Side-chain edits in a minibinder against a bacterial EndoU protein

The target is a bacterial EndoU nuclease domain-containing protein from Bacillota.

Target sequence: MVHNADYSTVVTPDMENKILEGERVGSSNRIKGGHSPKINDANPKYSVEVQQTFPDGTKKIKFITEFPDGNVSKIKTSTIFPDNWSDAKIIDSIKQVGDGVPIGKRIADNSYLYRDIIDGVQIEVIKQGNNVIAGYPTGGGTTGLPTGFTSK

Starting minibinder sequence: MDEILKGIYKKMKAEGADPEVLKPVQKIVEKILKKNPNLEKEPSKIMSQIDKLLKKEISDPKEKDKQLEIIHQPLAKEYMKLLRKALAEKEKQ

Predicted starting complex, target first:
């Protein structure tokens, strides 16, 4: 299938960084995001423990990273995309899932949940309007809704 | 490694680590290091065990977070330093 350059779903550069590398939460030592397969033992930016490898090639990991101020993050639990997925493929897949039909709504921040399978990987996307605020692989087999979401 | 850890525990005490928490933390760290002398792949294991201990020992969430931070930072910084050193030595070979 050829890439569809006319996605309605938007992933900003800051959101790409959050999804791929992870983003420090304000001045705290917590991280949000971090789903790139580049988060691994060979990357000196991170220290990683693989907890589980899923049949679809995704992995559940725990990782820490060092911030520019010399502090180290709290442990982040994350599921990362398969090793052979490029940054471009990850972001395009998230846009493709986000252009689907939502399956849930979170009233608290007026966001919508999308879920679909791209090349064997189950992906969840959360959007406010057309803007992605989260995108990640589930590890597969997820049928329920994350906390705060009700059926659409 | 013993001298580095001694310095780390001293720093934790100076920063306000609760002695009743620090004693079992030392046991966890020593147990994991004895089983896994190659530290570069174990930082989350040590920190996960410490997280479990603190959830059990400290019911006040604010005090738990404070103790976690005091204990986590010096251990995590040493881990990242050792990891970078190990990766640099691998590259020379």

All structures and binding effects described here are computed estimates that no experiment has tested.

The first mutant carries Q73->F in binder helix 5. The glutamine rests against the target's N71 and hydrogen-bonds to the backbone of its V72. The predicted effect is negative. The mutant cannot be placed reliably on the target, so its contacts are unknown, but phenylalanine has no way to make that hydrogen bond, which may be the cost. The starting design remains the running best.

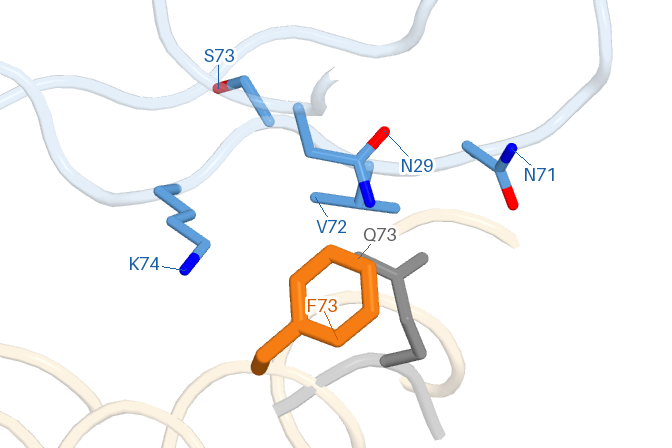
Q73->F near target N71, V72 and S73, with the old side chain gray, the new one orange and target residues blue. These views use one predicted model apiece and draw its polar contacts as dashes; a bond that most other predictions lack is treated as absent in the text.

In binder helix 4, D51->K reverses the charge of a residue that only grazes the target's I75. This mutant ranks worse and is set aside. Its position on the target is uncertain, and the aspartate's marginal contact does not explain the loss.

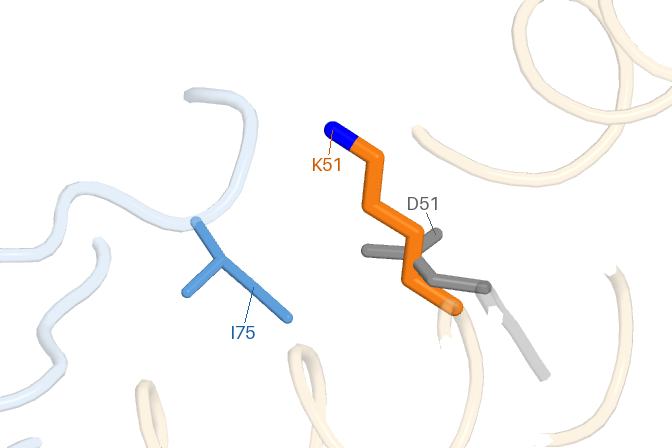
D51->K beside target I75, with the mutant overlaid on the earlier design's pose.

The binder's K77, in helix 5, lies against the target's N71, and K77->I makes it branched and nonpolar. Computed binding goes down, so the lysine stays. No dependable bound arrangement emerges, though a flexible side chain with a polar tip plausibly suits this loop asparagine better than isoleucine does.

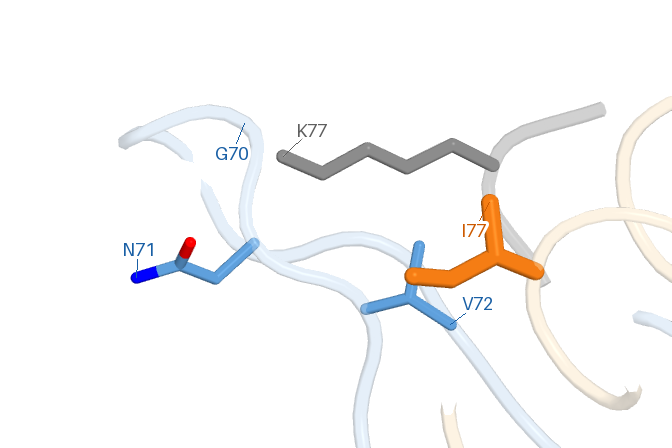
K77->I next to target G70, N71 and V72.

At the same binder position, K77->E offers the target's N71 an acidic neighbor in place of a basic one. The edit is predicted to impair binding and is dropped. Again the new contacts cannot be trusted. Since both isoleucine and glutamate fall short, lysine's positive charge or its ability to donate a hydrogen bond may be what counts.

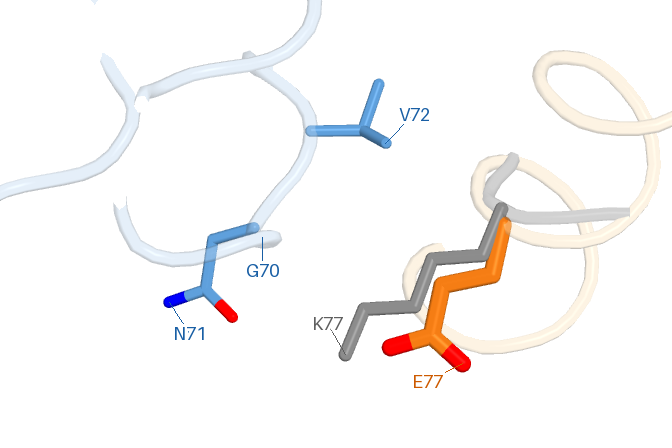
K77->E superimposed on the earlier design's pose, with target G70, N71 and V72.

S44->F puts an aromatic ring on binder helix 4, where the serine just brushes the target's E49, K62 and I75. Predicted binding is improved, and this mutant becomes the running best. The ring lies across the target's strand residues S47, V48, E49, K62, F63 and I64, along with I75 in a loop. Covering this surface probably buries enough nonpolar area to outweigh a hydrogen bond lost between binder S48 and target K62. Even charged residues can support a ring in this way, through the hydrocarbon parts of their side chains.

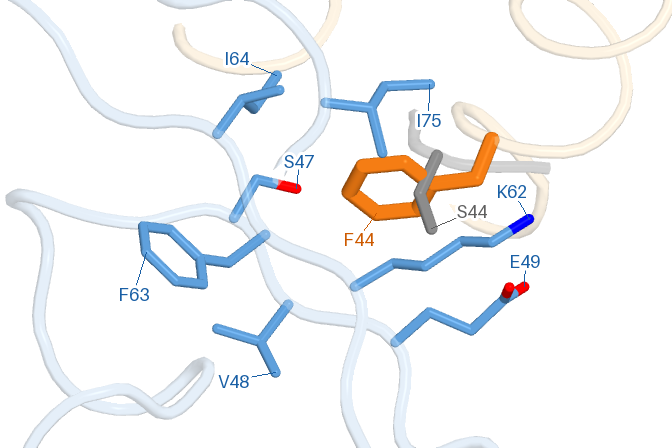
S44->F among target S47, V48, E49, K62, F63, I64 and I75.

The next mutant combines F44->Y, S48->Q and L87->A. In the running best, binder F44 covers the strand patch, S48 lightly touches target K62, and L87 in helix 5 leans on target P44. The predicted effect is strongly negative, and none of the edits is kept. The modeled complex is too uncertain to interpret. Tyrosine's hydroxyl may fit poorly, or alanine may leave the proline uncovered, but the three edits cannot be judged separately.

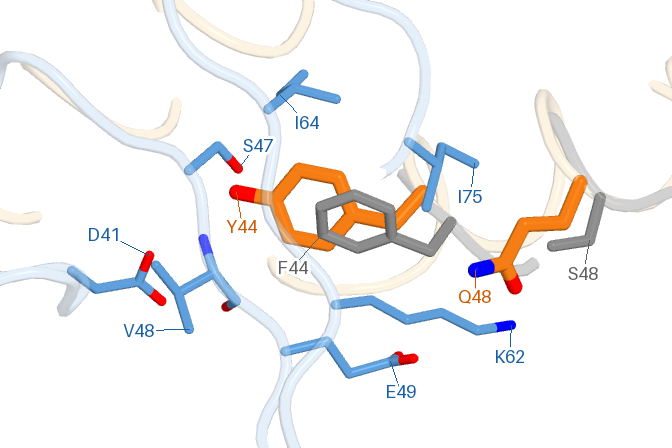
F44->Y and S48->Q laid onto the earlier design's pose, near target S47, E49, K62 and I64.

L83->R replaces a leucine in binder helix 5 that sits against the target's S47. Computed binding goes up, and the arginine joins F44 in the running best. It still touches S47, and now forms a salt bridge with target D41 and hydrogen bonds to the target backbone at D41, N43 and Y46. The likely reason for the gain is that this region presents an acid and backbone oxygens, which a long, positive hydrogen-bond donor can satisfy and leucine cannot.

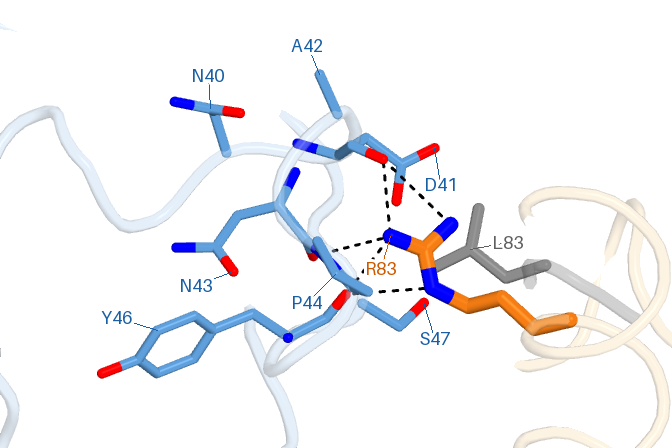
L83->R with target D41, N43, P44, Y46 and S47.

With F44->D, a short acid takes the place of the binder ring that spans the target's strands. The mutant ranks far worse, so phenylalanine is retained. Aspartate reaches only target V48 and E49, hydrogen-bonding to the backbone of the latter. Packing is also lost between binder Q73 and target N71, and between binder M80 and target E66. A hydrogen bond seems a poor trade for broad coverage, especially when it brings a negative charge near a glutamate.

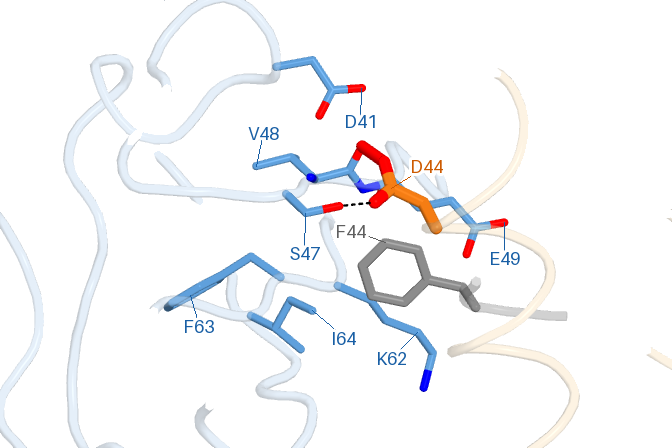
F44->D facing target S47, V48, E49, K62 and I64.

F44->S, E69->K and R84->N are made together. Beforehand, binder F44 lies on the strand patch, while in helix 5 E69 touches and hydrogen-bonds to target N29, and R84 forms a salt bridge with target E66. Predicted binding is greatly reduced, and the running best stands. The serine retains contact only with target E49 and the V48 backbone, the lysine finds no lasting partner, and the asparagine meets target P44 and bonds to its backbone. Binder M80 also shifts from target E66 and V72 toward Y46. Losing the ring probably contributes, given the earlier comparison with serine, but each edit's share is unknown.

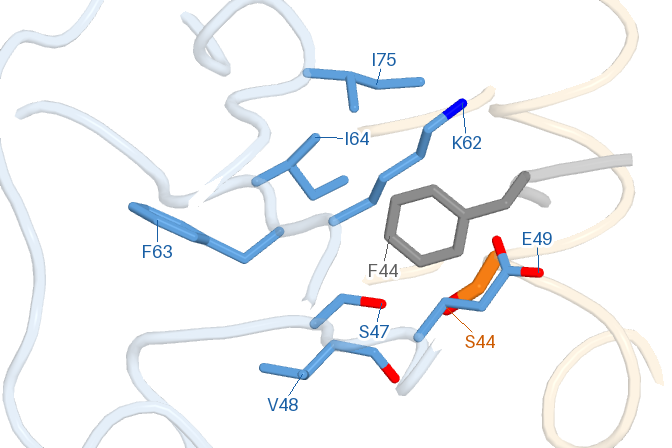
F44->S with target S47, V48, E49, K62 and I64.

K77->D shortens and reverses the charge of the binder lysine, which in the running best hydrogen-bonds to target N71. Computed binding goes down sharply, and the edit is discarded. The aspartate loses that bond and merely skims target V72, while binder Q73 and M80 lose their packing against target N71 and E66, respectively. Together with the isoleucine and glutamate results, this suggests that the position favors a long, positively charged donor.

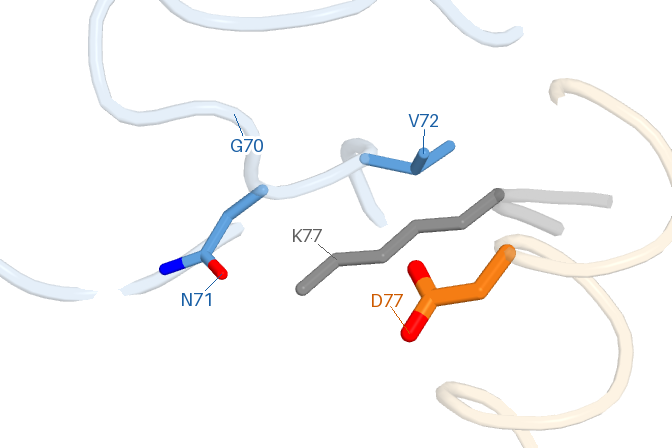
K77->D alongside target G70, N71 and V72.

R83->M places an uncharged side chain where the binder's arginine pairs with target D41 and bonds to the nearby backbone. The predicted effect is negative, so the running best keeps R83. Methionine makes only faint contact with target D41 and S47. Other contacts appear, from binder M80 to target Y46, binder R84 to the target's P44 backbone and binder L87 to target A42, but they apparently fail to compensate. As with leucine, the missing charge and hydrogen bonds are the likely problem.

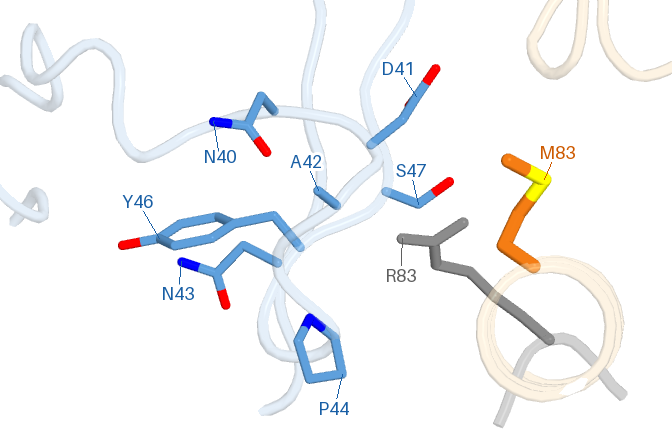
R83->M near target D41, A42, N43, Y46 and S47.

In binder helix 2, V21->I enlarges a residue that has no persistent contact with the target. Predicted binding is essentially unchanged, and the valine stays. Isoleucine does not engage the target either, which presumably explains why the extra carbon matters so little.

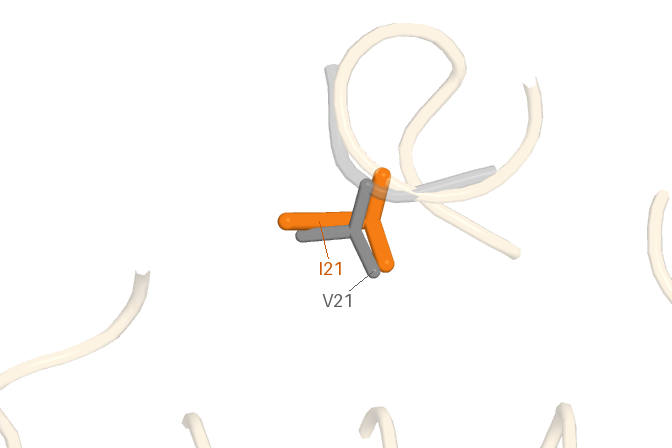
V21->I in the binder, with no target residue near enough to be drawn.

Q73->N keeps the amide but shortens the binder side chain that touches target N71 and bonds to the V72 backbone. This is predicted to impair binding and is not carried forward. Asparagine hydrogen-bonds to target N71 instead. The backbone bond appears to need both reach and a polar tip, with asparagine lacking the first and phenylalanine the second.

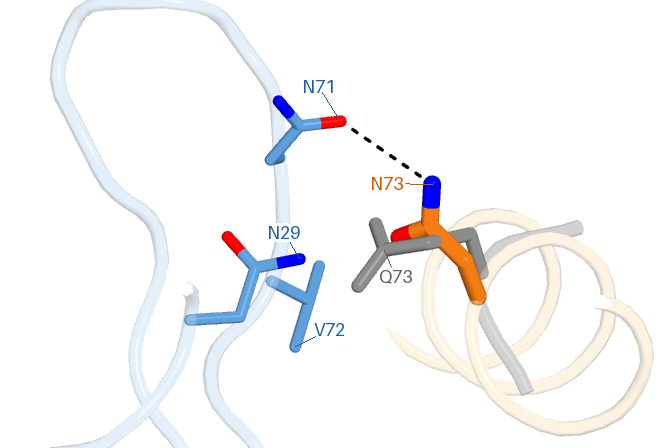
Q73->N beside target N29, N71 and V72.

Another mutant brings together F44->Y, L68->G and Q73->H. Binder F44 covers the strand patch, L68 in helix 5 has no stable target partner, and Q73 engages target N71 and V72. The combination ranks far worse and is left behind. It yields no reliable bound structure, so explanations are tentative: glycine may destabilize the helix, and the other edits alter useful contacts. Both mutants containing binder Y44 fare badly, but neither tests tyrosine alone.

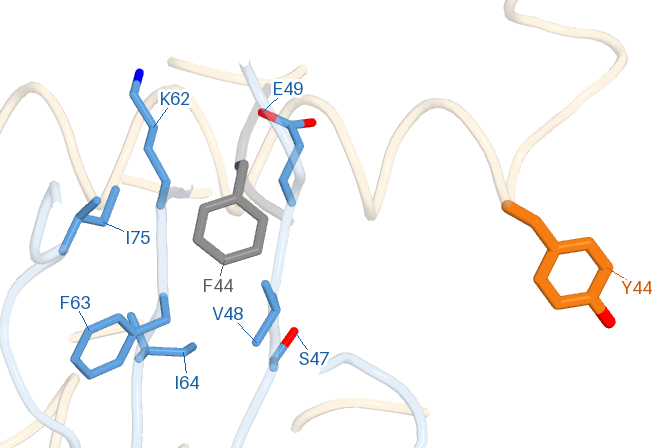
F44->Y overlaid on the earlier design's pose, among target S47, E49, K62, I64 and I75.

Y79->H puts a smaller ring in binder helix 5, where tyrosine hydrogen-bonds to target S47 and presses against both S47 and I64. The edit is predicted to improve binding and enters the running best. Histidine keeps the hydrogen bond and gives up the packing, while binder M80 gains contact with target S47. A smaller polar residue may let its neighbor settle closer, although the contacts explain the gain only weakly.

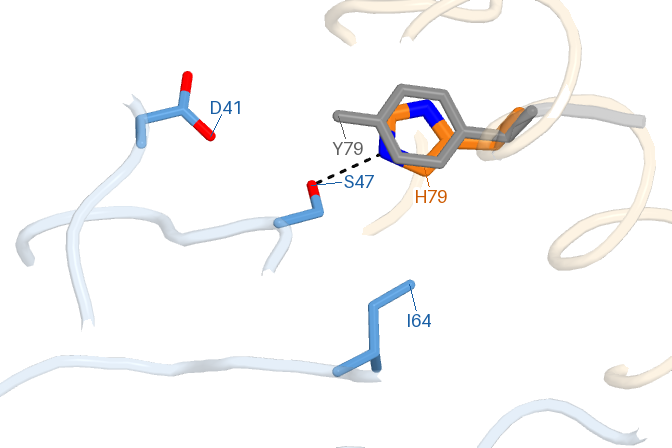
Y79->H with target D41, S47 and I64.

F44->P exchanges the binder's aromatic contact with the target strands and I75 for a proline. Predicted binding is much reduced, and F44 stays. Proline touches only target S47 and E49, and packing disappears between binder E69 and target N29 and between binder M80 and target S47. Like serine and aspartate, it is probably too small to cover the patch, and it may also disturb helix 4.

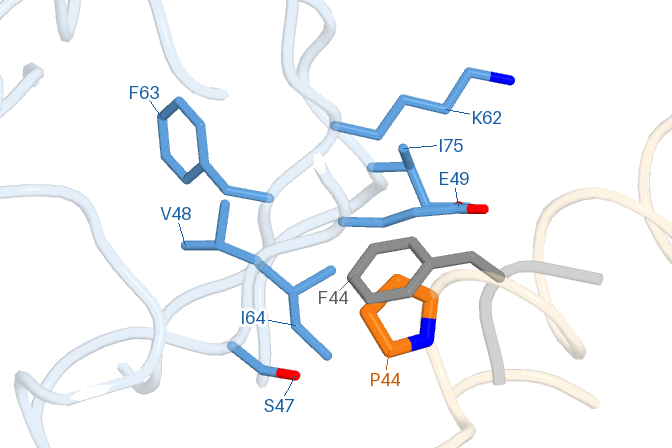
F44->P opposite target S47, E49, K62, I64 and I75.

The binder's H72, in helix 5, hydrogen-bonds to the backbone of target S73, and H72->F makes its ring nonpolar. The predicted effect is about neutral, so histidine is kept. Phenylalanine rests against target S73 and I75, while binder E69 loses its packing on target N29. The added nonpolar contact may roughly balance what is given up.

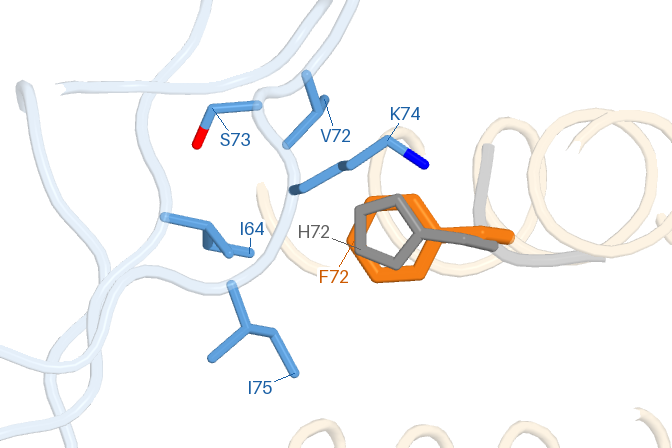
H72->F near target V72, S73, K74 and I75.

H79->N, M80->F and R83->K alter one stretch of binder helix 5. H79 hydrogen-bonds to target S47, M80 lies against target S47, I64, E66 and V72, and R83 engages target D41 and the nearby backbone. The predicted effect is positive, and all three edits pass into the running best. Asparagine preserves the bond to S47. Lysine preserves the salt bridge and backbone bonds and touches target P44, while phenylalanine settles among target Y46, I64, T65, E66 and V72. Elsewhere, binder M47 reaches target I64, binder S48 bonds to target E49, and binder E69 moves its packing from target N29 to K74. Fuller packing with the polar contacts intact is a plausible explanation, but no single edit can be credited.

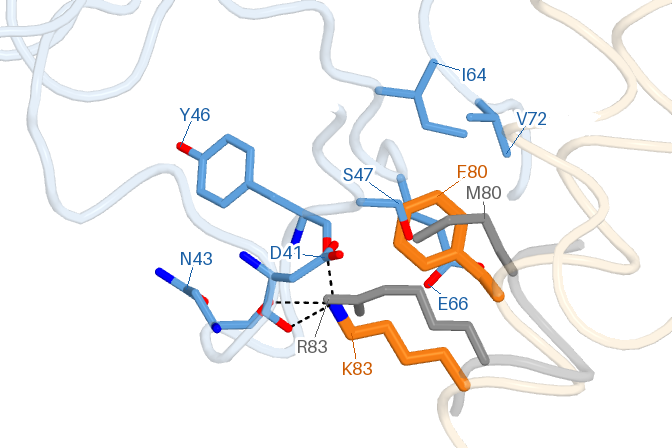
M80->F and R83->K with target D41, N43, Y46, I64, E66 and V72.

This mutant is the best overall. It differs from the start by S44->F, Y79->N, M80->F and L83->K, ranks far better in predicted binding, and has a confidently modeled interface.

Final sequence: MDEILKGIYKKMKAEGADPEVLKPVQKIVEKILKKNPNLEKEPFKIMSQIDKLLKKEISDPKEKDKQLEIIHQPLAKENFKLKRKALAEKEKQ

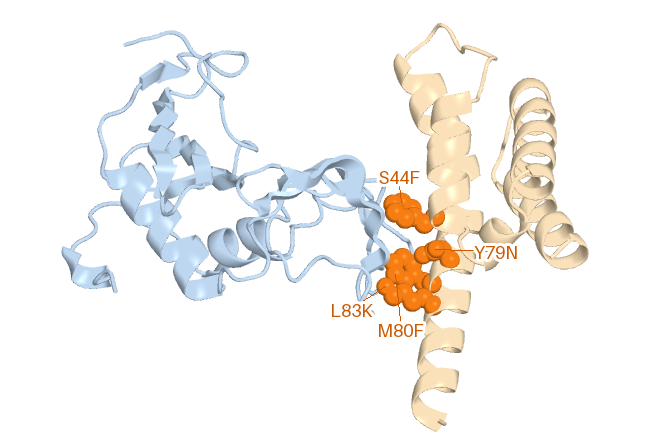
The whole final complex, with the target pale blue, the binder pale orange and side chains that differ from the start as orange spheres.

Against this target, the predictions favor broad nonpolar packing bordered by well-placed polar groups. Binder position 44 prefers phenylalanine, spread over the target strands at S47 to E49 and K62 to I64. Binder position 83 prefers a long positive side chain, arginine or lysine, for the target's D41 and neighboring backbone. The target's N71 and V72 are best served by glutamine at binder position 73 and lysine at 77. A compact hydrogen-bonding residue at binder position 79 suits target S47, and phenylalanine fits at 80, although its support comes only from a combined mutant.

The best model also holds salt bridges from binder D65 and E69 to target K74 and from binder R84 to target E66, with binder L87 against target P44, but none of these is tested alone. On the binder, the predictions argue against small residues at 44, nonpolar residues at 83, acids or isoleucine at 77, a shorter or aromatic side chain at 73, and lysine at 51.